The target is a putative quinol monooxygenase from Cyanophyceae; the sequence may be one domain of it.

Target sequence: MSQQSLFVFACITPKSEHFEDALSAVESIIERTRAEAGCQNFSLYQALDRSCFYLFEEWITQEALNTHYEKPYTKAIFEKYKTWLACPPEIRKMNAVKG

Starting antibody Fv, each chain numbered sequentially from its first residue: VH: QVQLPESGPRLVKPSETLSLTCSVSGETINRGIYYWTWIRQHPGKGLEWIGNIHYDGDAYYSPSLKTRLTISIDTSKNQFYLRLNSATAADTAVYYCARLPDALLIIFIENFESDVWGQGTTVTVSS VL: DIVMTQSPLSLPVTPGEPASISCRSSQSLLLWNKYNFLDWYLQKPGQSPQLLIYLASKRASGVPDRFSGSGSGTYFTLKISRVEAEDVGVYYCMQNLETPYTFGQGTKVEIK

The predicted pose of the binder on its target:
């Protein structure tokens, strides 16, 4: 029973020399992430000019998102991002807005 | 609530192994946001981080101790352990176990619980 | 290893008086030009340490607002706006940017 899914938009801006490394790392966890019990959507996009890449995610609860961040494969990416990013990942949590 | 009592021998002879157990109660130790940590304090001195372990078994050690040090975890017993081989008098200290949040993950996970420490156990290494 | 240096090492205070402790790191603790991986701990007499401040400036749960942390890069300050008797003990800064995590020498705060 979820009253409303938690949506996440993330913008990841790697250092230029690490763009492919950073993108490939997230790409490598897509299937595992989608298999997590609370994951409803985990979609990866890159800017057309390759200045950054984006994630659009949907999680049944905040706890499901927290569980995802705690996975060894996600933690491993955050550790590499210490070196690969010049600025923090921009992560925005959102609710759906019905029209 | 969450408690982390340390246990093990208080007197260790030189060259023997210093072995301690931290028993975690009030929660399971399978949360990825926390590191299960050993910190010691020599008599009259400050705090020294000696190592930690993640619930998946990934451990990291202070370089000054790593050749003698093993930290391990048993999630089925809800315990983690310290083994320090070839003890010397320089290893005499109060040993603390602690649950410390991952400094990087708490940037992204705001509803984490703060640090929890054991009461500390004094280990004396002497003849 | 990142060396942490505290000043002063001993700080006698009068209750109601402000107190300030500084901590300097041998390397920058700033990540992504935003987050400083610096914690402050208090060890009260006969007790285990407890976290006061994390990420340089954020108060841990239950910590009174008279405690504040500031600073960035290699220089950090813990301030107590008005010291109370329960604030006596040894204060430690610790960096947790990279292993081995390292503490400052400690600052003993005591009532004079």
């Amino acid at each position: 029973m979820s009253q409303q899914s938690l949506f996440v938009f993330a913008c990841i801006t790697p250092k230029s020399e690490h763009f492919e490394d950073a993108l490939s790392a997230v790409e490598s966890i897509i299937e595992r992430t989608r298999a997590e019990a609370g994951c409803q959507n985990f979609s990866l996009y890159q800017a057309l000019d390759r200045s950054c890449f984006y994630l659009f995610e949907e999680w049944i609860t905040q706890e499901a998102l927290n569980t995802h961040y705690e996975k060894p494969y996600t933690k491993a990416i955050f550790e590499k991002y210490k070196t690969w990013l010049a600025c923090p990942p921009e992560i925005r949590k959102m609710n759906a807005v019905k029209g | 609530q969450v408690q982390l009592p340390e246990s093990g021998p208080r007197l260790v002879k030189p060259s023997e192994t210093l072995s301690l157990t931290c028993s975690v109660s009030g929660e399971t130790i399978n949360r990825g946001i926390y590191y299960w940590t050993w910190i010691r304090q020599h008599p009259g001195k400050g705090l020294e981080w000696i190592g930690n372990i993640h619930y998946d078994g990934d451990a990291y050690y202070s370089p000054s101790l790593k050749t003698r040090l093993t930290i391990s975890i048993d999630t089925s017993k809800n315990q983690f352990y310290l083994r320090l081989n070839s003890a010397t008098a320089a290893d005499t200290a109060v040993y603390y176990c602690a649950r410390l949040p991952d400094a990087l993950l708490i940037i992204f996970i705001e509803n984490f619980e703060s640090d929890v420490w054991g009461q500390g156990t004094t280990v004396t290494v002497s003849s | 290893d990142i060396v942490m240096t505290q000043s002063p090492l001993s700080l006698p205070v009068t209750p109601g008086e402000p107190a300030s402790i500084s901590c300097r790191s041998s390397q920058s603790l700033l990540l992504w030009n935003k987050y400083n991986f610096l914690d402050w701990y208090l060890q009260k007499p006969g007790q285990s340490p407890q976290l006061l401040i994390y990420l340089a400036s954020k108060r841990a749960s239950g910590v009174p607002d008279r405690f504040s942390g500031s600073g960035s890069g290699t220089y950090f300050t813990l301030k107590i706006s008005r010291v109370e008797a329960e604030d006596v003990g040894v204060y430690y800064c610790m960096q947790n940017l990279e292993t081995p995590y390292t503490f400052g020498q400690g600052t003993k705060v005591e009532i004079k």

Every structure and every outcome described here is computed, not measured, so whether any of these designs really binds is unknown.

## Trial 1: heavy-chain D102E + L105F, light-chain W32Y + K34G

This variant is far inferior to the starting design by the score, so the start remains the baseline. In that baseline, heavy-chain D102 (CDR-H3) forms a salt bridge with target K75, and L105 in the same loop packs against K75 and F78. Light-chain W32 (CDR-L1) covers a broad patch, Y81, K82, L85, A86, C87, P88 and P89, and its side chain hydrogen-bonds to the backbone of Y81. Light-chain K34 rests on P88. With all four substitutions the model finds no reliable binding arrangement, so no new contacts can be read. One possible factor is lost surface on the light chain, since tyrosine is smaller than tryptophan and glycine has no side chain.

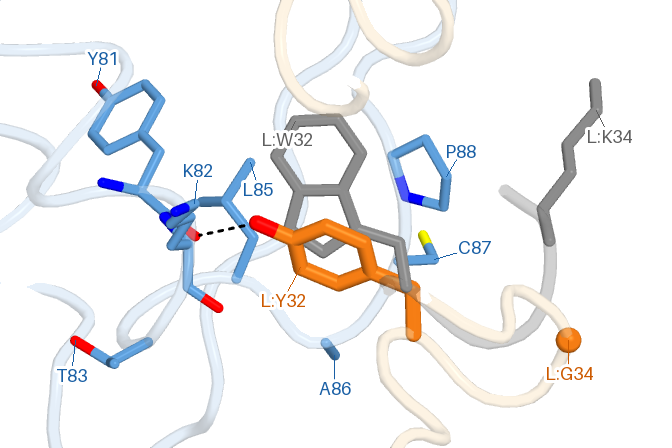
Light-chain W32Y and K34G near target Y81, K82, L85 and P88, with old side chains in gray, new ones in orange and target residues in blue. The close-ups each come from a single predicted structure, whose polar contacts are dashed; the text goes by what most predictions agree on, which may be fewer bonds.

## Trial 2: heavy-chain L105E + light-chain Y35N

Together, these substitutions are predicted to destabilize the complex severely, and the baseline stands. Heavy-chain L105 (CDR-H3) lies against target K75 and F78, while light-chain Y35 (CDR-L1) lies against P88. The variant has no dependable modelled pose, which leaves its contacts unknown. Both changes replace a largely nonpolar surface with a polar or charged one, a likely handicap beside F78 and P88. The trial cannot say which matters more.

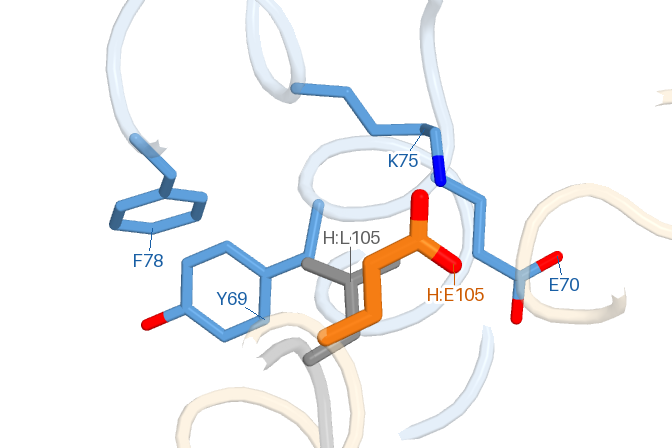
Heavy-chain L105E, laid onto the earlier design's pose, near target Y69, E70, K75 and F78.

## Trial 3: heavy-chain I33Y + L105R

By the score, this variant is inferior to the baseline, which is kept. Heavy-chain I33 (CDR-H1) packs against target E70; Y33 hardly meets it. At position 105, arginine exchanges leucine's contacts with K75 and F78 for a salt bridge with E70. Elsewhere, heavy-chain R31 loses its own salt bridge with E70, D102 loses its salt bridge with K75, and F108 leaves Y69. Y35 gains packing on K75. A plausible reading is that the new arginine competes with R31 for the same acidic residue, so one charge pair replaces another while nonpolar contact is lost.

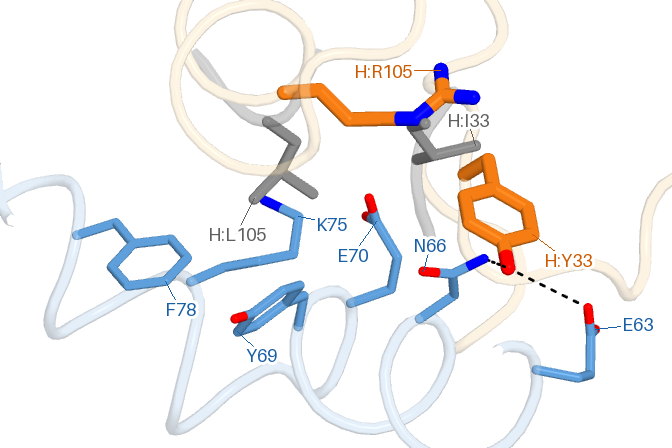
Heavy-chain I33Y and L105R near target E70, K75 and F78.

## Trial 4: heavy-chain I33R + L105W + F108R + I109Y

The four-part variant is far inferior by the score, and the baseline does not change. Its contacts look rich: R33 adds a salt bridge with target E70, W105 packs on Y69 and E70, and Y109 keeps the N66 and Y69 contacts of I109. Heavy-chain F108 (CDR-H3) originally packs on Y69, F78, P89 and I91; R108 gains a hydrogen bond to Y69 but leaves P89. W105 also gives up K75 and F78, and light-chain W32 loses A86. Placing a charge in the mostly nonpolar surroundings of position 108 may be costly, though the other three substitutions could contribute.

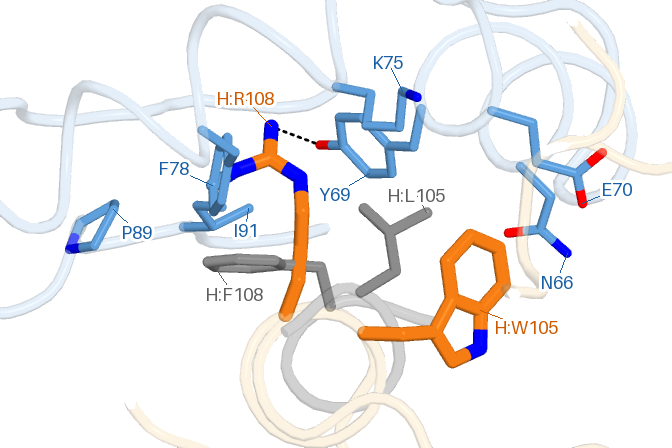
Heavy-chain F108R and L105W near target Y69, E70, F78, P89 and I91.

## Trial 5: heavy-chain D58E + I109V

This pair is predicted to stabilize the complex, and both substitutions are carried into the new baseline. Position 58 (CDR-H2) has no steady target contact before or after. In CDR-H3, V109 keeps the packing of I109 on target N66 and Y69. Around them, heavy-chain Y35 now packs on K75, H54 hydrogen-bonds to K75, and E110 forms a salt bridge with K93; L104 loses E79. Valine is a slightly smaller nonpolar side chain, which may suit this spot, but D58E is not tested separately.

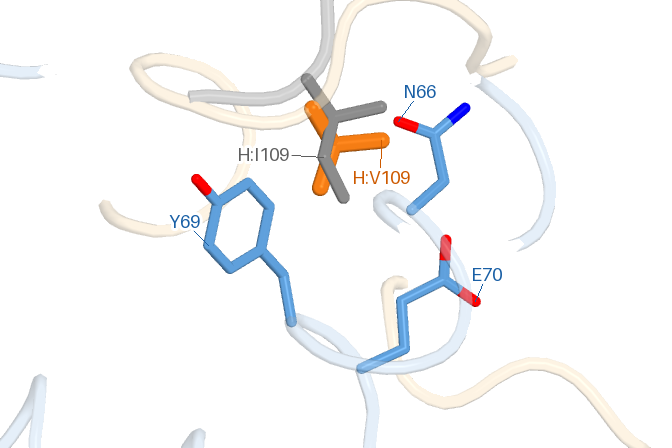
Heavy-chain I109V near target N66, Y69 and E70.

## Trial 6: heavy-chain Y35I + D102N

The variant is superior by the score and becomes the baseline, with both substitutions retained. On contacts alone this is surprising. Y35 (CDR-H1) packs on target K75, and I35 has no steady contact; D102 (CDR-H3) has a salt bridge with K75, and N102 has only a marginal touch. Heavy-chain G32 also loses its backbone hydrogen bond to K75. In return, L104 regains packing on E79, and V109 reaches E70. These gains do not clearly explain the result. It does suggest that the interface can spare the D102 salt bridge, at least when Y35I is present.

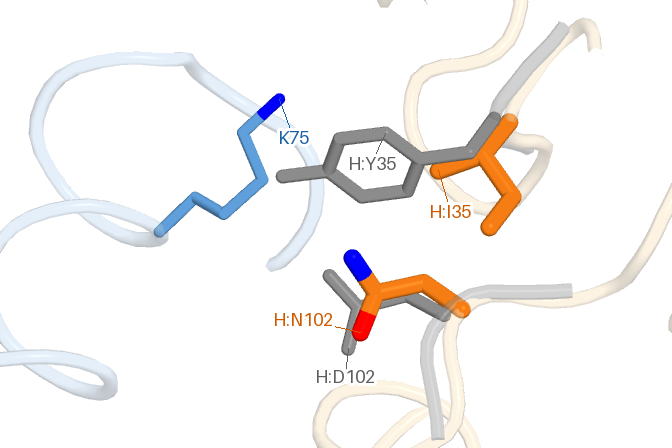
Heavy-chain D102N and Y35I near target K75.

## Trial 7: heavy-chain R31S + Y55N

A large predicted destabilization follows from this pair, and the baseline is unchanged. Heavy-chain R31 (CDR-H1) holds target E70 through a salt bridge, whereas S31 makes only slight contact. In CDR-H2, Y55 touches E70 and P72 lightly, and N55 touches K75 just as lightly. The effects spread into CDR-H3: V109 loses E70, and E110 loses both its packing on Q62 and its backbone hydrogen bond to N66. Serine has no charge with which to pair with E70, a likely part of the problem, though Y55N is not separated from it.

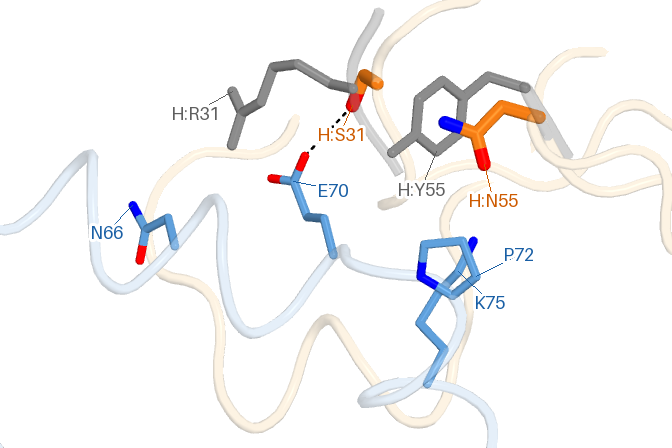
Heavy-chain R31S and Y55N near target N66, E70, P72 and K75.

## Trial 8: heavy-chain I107L + light-chain W32F

This variant scores as inferior, and neither substitution enters the baseline. Heavy-chain position 107 (CDR-H3) has no steady target contact with either residue. Light-chain F32 still packs on target Y81, K82, L85, C87 and P88, but it loses A86, P89 and the side-chain hydrogen bond to the backbone of Y81. Nearby, light-chain K34 loses P88. Phenylalanine is aromatic but smaller than tryptophan and cannot form a side-chain hydrogen bond, which fits the thinner contact.

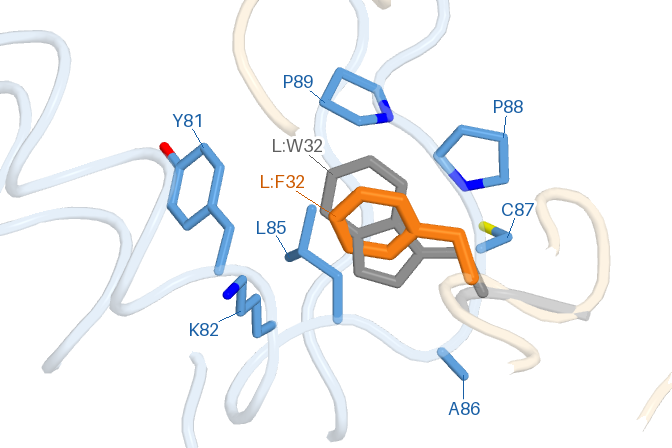
Light-chain W32F near target Y81, K82, L85, A86, C87, P88 and P89.

## Trial 9: heavy-chain H54Y + D56E + I107L, light-chain L29V

The combination is superior by the score, and all four substitutions join the baseline. In CDR-H2, Y54 keeps the packing of H54 on target K75. E56 keeps the packing of D56 on P72 and adds a salt bridge with K75. Heavy-chain G32 recovers its backbone hydrogen bond to K75, while L104 loses E79. Heavy-chain position 107 and light-chain position 29 (CDR-L1) make no steady contact in either form. The new pairing of opposite charges between E56 and K75 is a reasonable partial explanation, but no single substitution can take the credit.

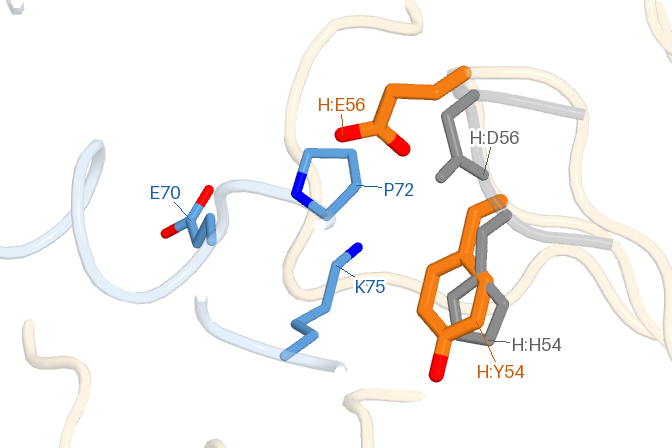
Heavy-chain D56E and H54Y near target E70, P72 and K75.

## Trial 10: heavy-chain L104N + L105N, light-chain L31F + N33S

Here the complex is predicted to be strongly destabilized, leaving the baseline as it is. Heavy-chain L104 packs on target F78 and K82, and L105 packs on E70, K75 and F78. Light-chain L31 (CDR-L1) packs on K82, and N33 only grazes A86. The variant yields no trustworthy pose. Two adjacent leucines in CDR-H3 become polar asparagines, so weaker nonpolar packing around F78 is a likely contributor; the light-chain changes cannot be judged separately.

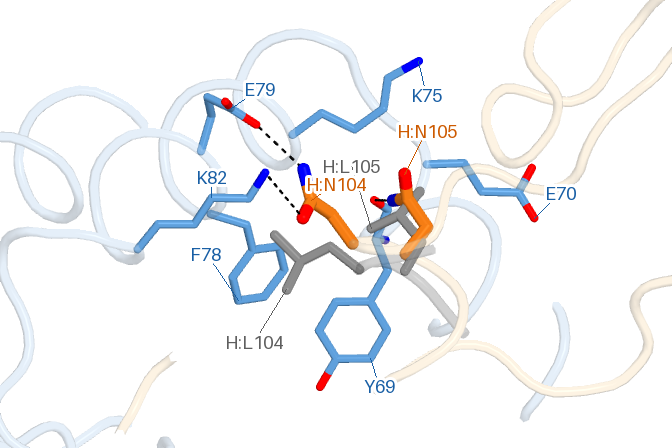
Heavy-chain L105N and L104N near target E70, K75, F78 and K82.

## Trial 11: heavy-chain L104H + F108Y + V109Y, light-chain L97I

By the score this variant is far inferior, so the baseline holds. H104 keeps target K82 but loses F78. Y108 retains all the packing of F108, on Y69, F78, P89 and I91. Y109 keeps V109's contacts and adds hydrogen bonds to E70 and the backbone of N66. Light-chain L97 (CDR-L3) makes a backbone hydrogen bond to K82, which is reduced to a faint touch with I97. Heavy-chain Y54 also loses K75, and E110 loses Q62 and its backbone hydrogen bond to N66. The bulkier, more polar tyrosine at 109 may disturb its neighbors despite its added bonds, but four changes are mixed here.

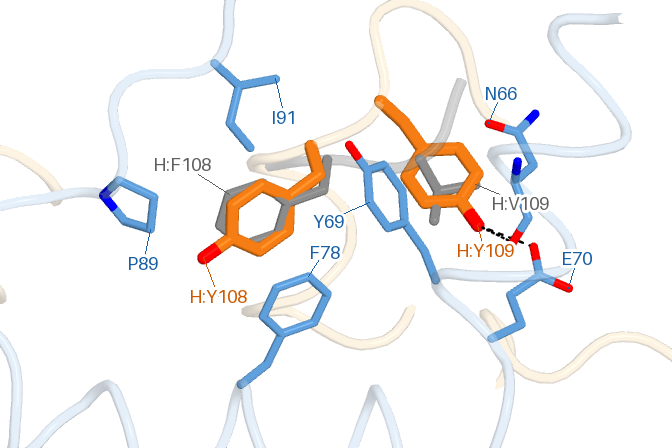
Heavy-chain F108Y and V109Y near target N66, Y69, E70, F78, P89 and I91.

## Trial 12: heavy-chain R31I + Y54Q

The pair is predicted to destabilize the complex by a wide margin, and the baseline persists. I31 has no steady target contact, so the salt bridge from R31 to E70 disappears. Q54 replaces the packing of Y54 on K75 with a hydrogen bond. In CDR-H3, V109 loses E70, and E110 loses Q62 and its backbone hydrogen bond to N66, the same losses seen with R31S + Y55N. An uncharged side chain at 31 cannot satisfy E70 as arginine does, which may underlie both results.

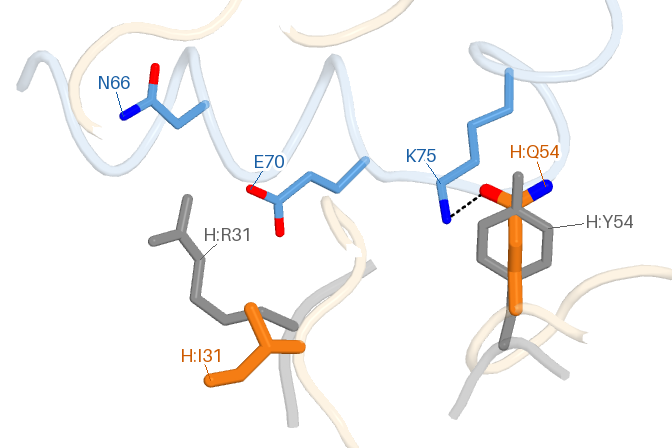
Heavy-chain Y54Q and R31I near target N66, E70 and K75.

## Trial 13: heavy-chain V109K + light-chain L97Y

This variant is far inferior by the score, and the baseline remains in place. K109 packs on target N66 and Y69 and gains a salt bridge with E70. Light-chain Y97 preserves the backbone hydrogen bond to K82. Heavy-chain Y55 gains P72 and L104 gains E79, but G32 loses its backbone hydrogen bond to K75, and E110 loses Q62 and its backbone hydrogen bond to N66. A second positive charge beside E70, already paired with R31, may add little while giving up a compact nonpolar side chain.

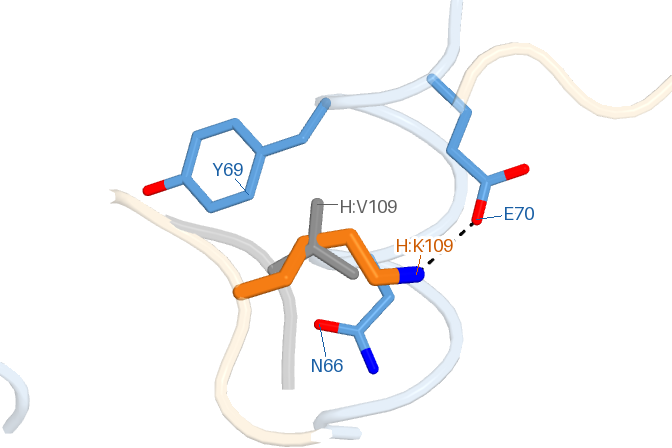
Heavy-chain V109K near target N66, Y69 and E70.

## Trial 14: heavy-chain R31A + light-chain Y35I

A severe predicted loss of stability accompanies these two substitutions, so the baseline is retained. Heavy-chain R31 supplies the salt bridge to target E70, and light-chain Y35 packs on P88. No convincing pose emerges for the variant, so the fate of these contacts is unknown. Alanine removes the charge that pairs with E70, a probable contributor, while isoleucine removes an aromatic ring beside P88. Their effects cannot be divided.

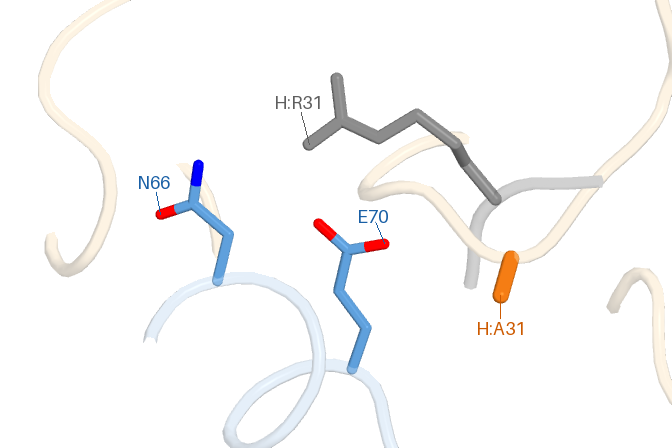
Heavy-chain R31A, laid onto the earlier design's pose, near target N66 and E70.

## Trial 15: light-chain L31W + W32I

The variant is inferior to the baseline by the score and is not carried forward. W31 extends the packing of L31 on target K82 to Y81 and P89, and its side chain hydrogen-bonds to the backbone of K82. Next to it, I32 keeps only C87 and P88 from the broad patch of W32 and loses the hydrogen bond to the backbone of Y81. Light-chain Y35 also leaves P88. The larger residue at 31 apparently does not compensate for the smaller, nonaromatic one at 32.

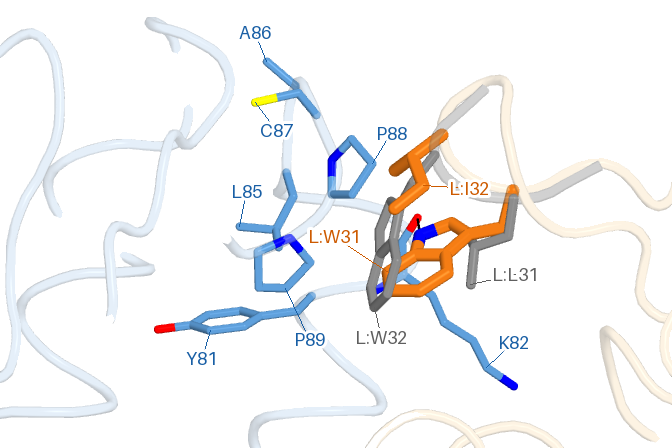
Light-chain W32I and L31W near target Y81, K82, L85, A86, C87, P88 and P89.

## Trial 16: heavy-chain R31L + F108D

This combination is far inferior by the score, and the baseline is unaltered. R31 pairs with target E70, and F108 packs on Y69, F78, P89 and I91. With both replaced, the model gives no reliable pose. Leucine cannot form the salt bridge, and aspartate brings a charge to a mostly nonpolar site; either or both may be responsible.

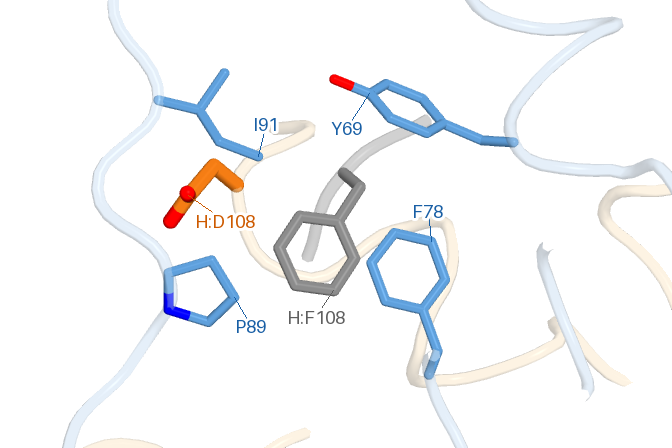
Heavy-chain F108D, laid onto the earlier design's pose, near target Y69, F78, P89 and I91.

## The resulting design

The overall best is the variant from trial 9, predicted to be far superior to the start. It carries heavy-chain Y35I + H54Y + D56E + D58E + D102N + I107L + I109V and light-chain L29V.

Final design sequence: VH: QVQLPESGPRLVKPSETLSLTCSVSGETINRGIYIWTWIRQHPGKGLEWIGNIYYEGEAYYSPSLKTRLTISIDTSKNQFYLRLNSATAADTAVYYCARLPNALLILFVENFESDVWGQGTTVTVSS VL: DIVMTQSPLSLPVTPGEPASISCRSSQSVLLWNKYNFLDWYLQKPGQSPQLLIYLASKRASGVPDRFSGSGSGTYFTLKISRVEAEDVGVYYCMQNLETPYTFGQGTKVEIK

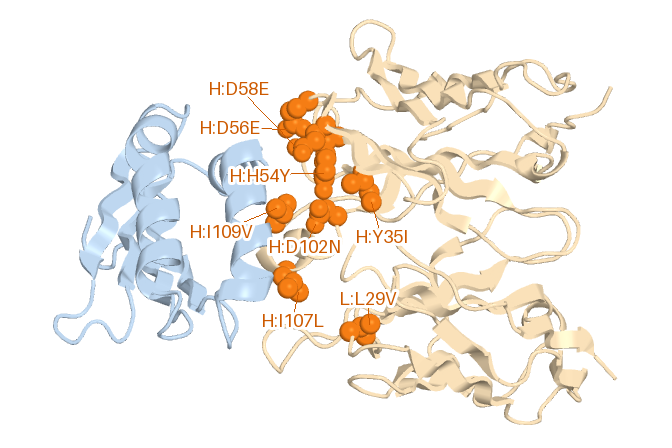
The whole final complex, with the target in pale blue, the binder in pale orange and the side chains that differ from the start as orange spheres.

## What this target wants from a binder

The predictions favor a positive charge facing target E70, supplied by heavy-chain R31. Serine, isoleucine, alanine and leucine there all accompany large losses, though always with a second substitution. Extra positive charge near E70, from heavy-chain 33, 105 or 109, does not rescue the variants that carry it.

Around Y69, F78, P89 and I91, they favor nonpolar side chains in CDR-H3. Leucine at 105 outlasts every replacement tried, whether charged, polar or aromatic, and phenylalanine at 108 outlasts arginine, tyrosine and aspartate. Leucine at 104 is best kept too, on thinner evidence. At 109, compact valine is preferred; tyrosine and lysine make additional bonds yet appear only in inferior variants.

On the light chain, W32 is the broad anchor over Y81 through P89. Tyrosine, phenylalanine and isoleucine all accompany losses, so both its size and its hydrogen bond seem worth preserving. Y35, against P88, is also best left alone, although its replacements are never tested by themselves.

K75 is more forgiving. The baseline improves while losing the D102 salt bridge, then improves again as E56 gains one, so an acidic residue in CDR-H2 looks useful, with Y54 packing alongside.

What to avoid is charge or polarity in the nonpolar CDR-H3 contacts, loss of R31, and trimming of light-chain W32. A longer list of contacts is no guarantee of a better predicted complex. Because nearly every trial mixes substitutions, testing these positions singly would be the clearest next step.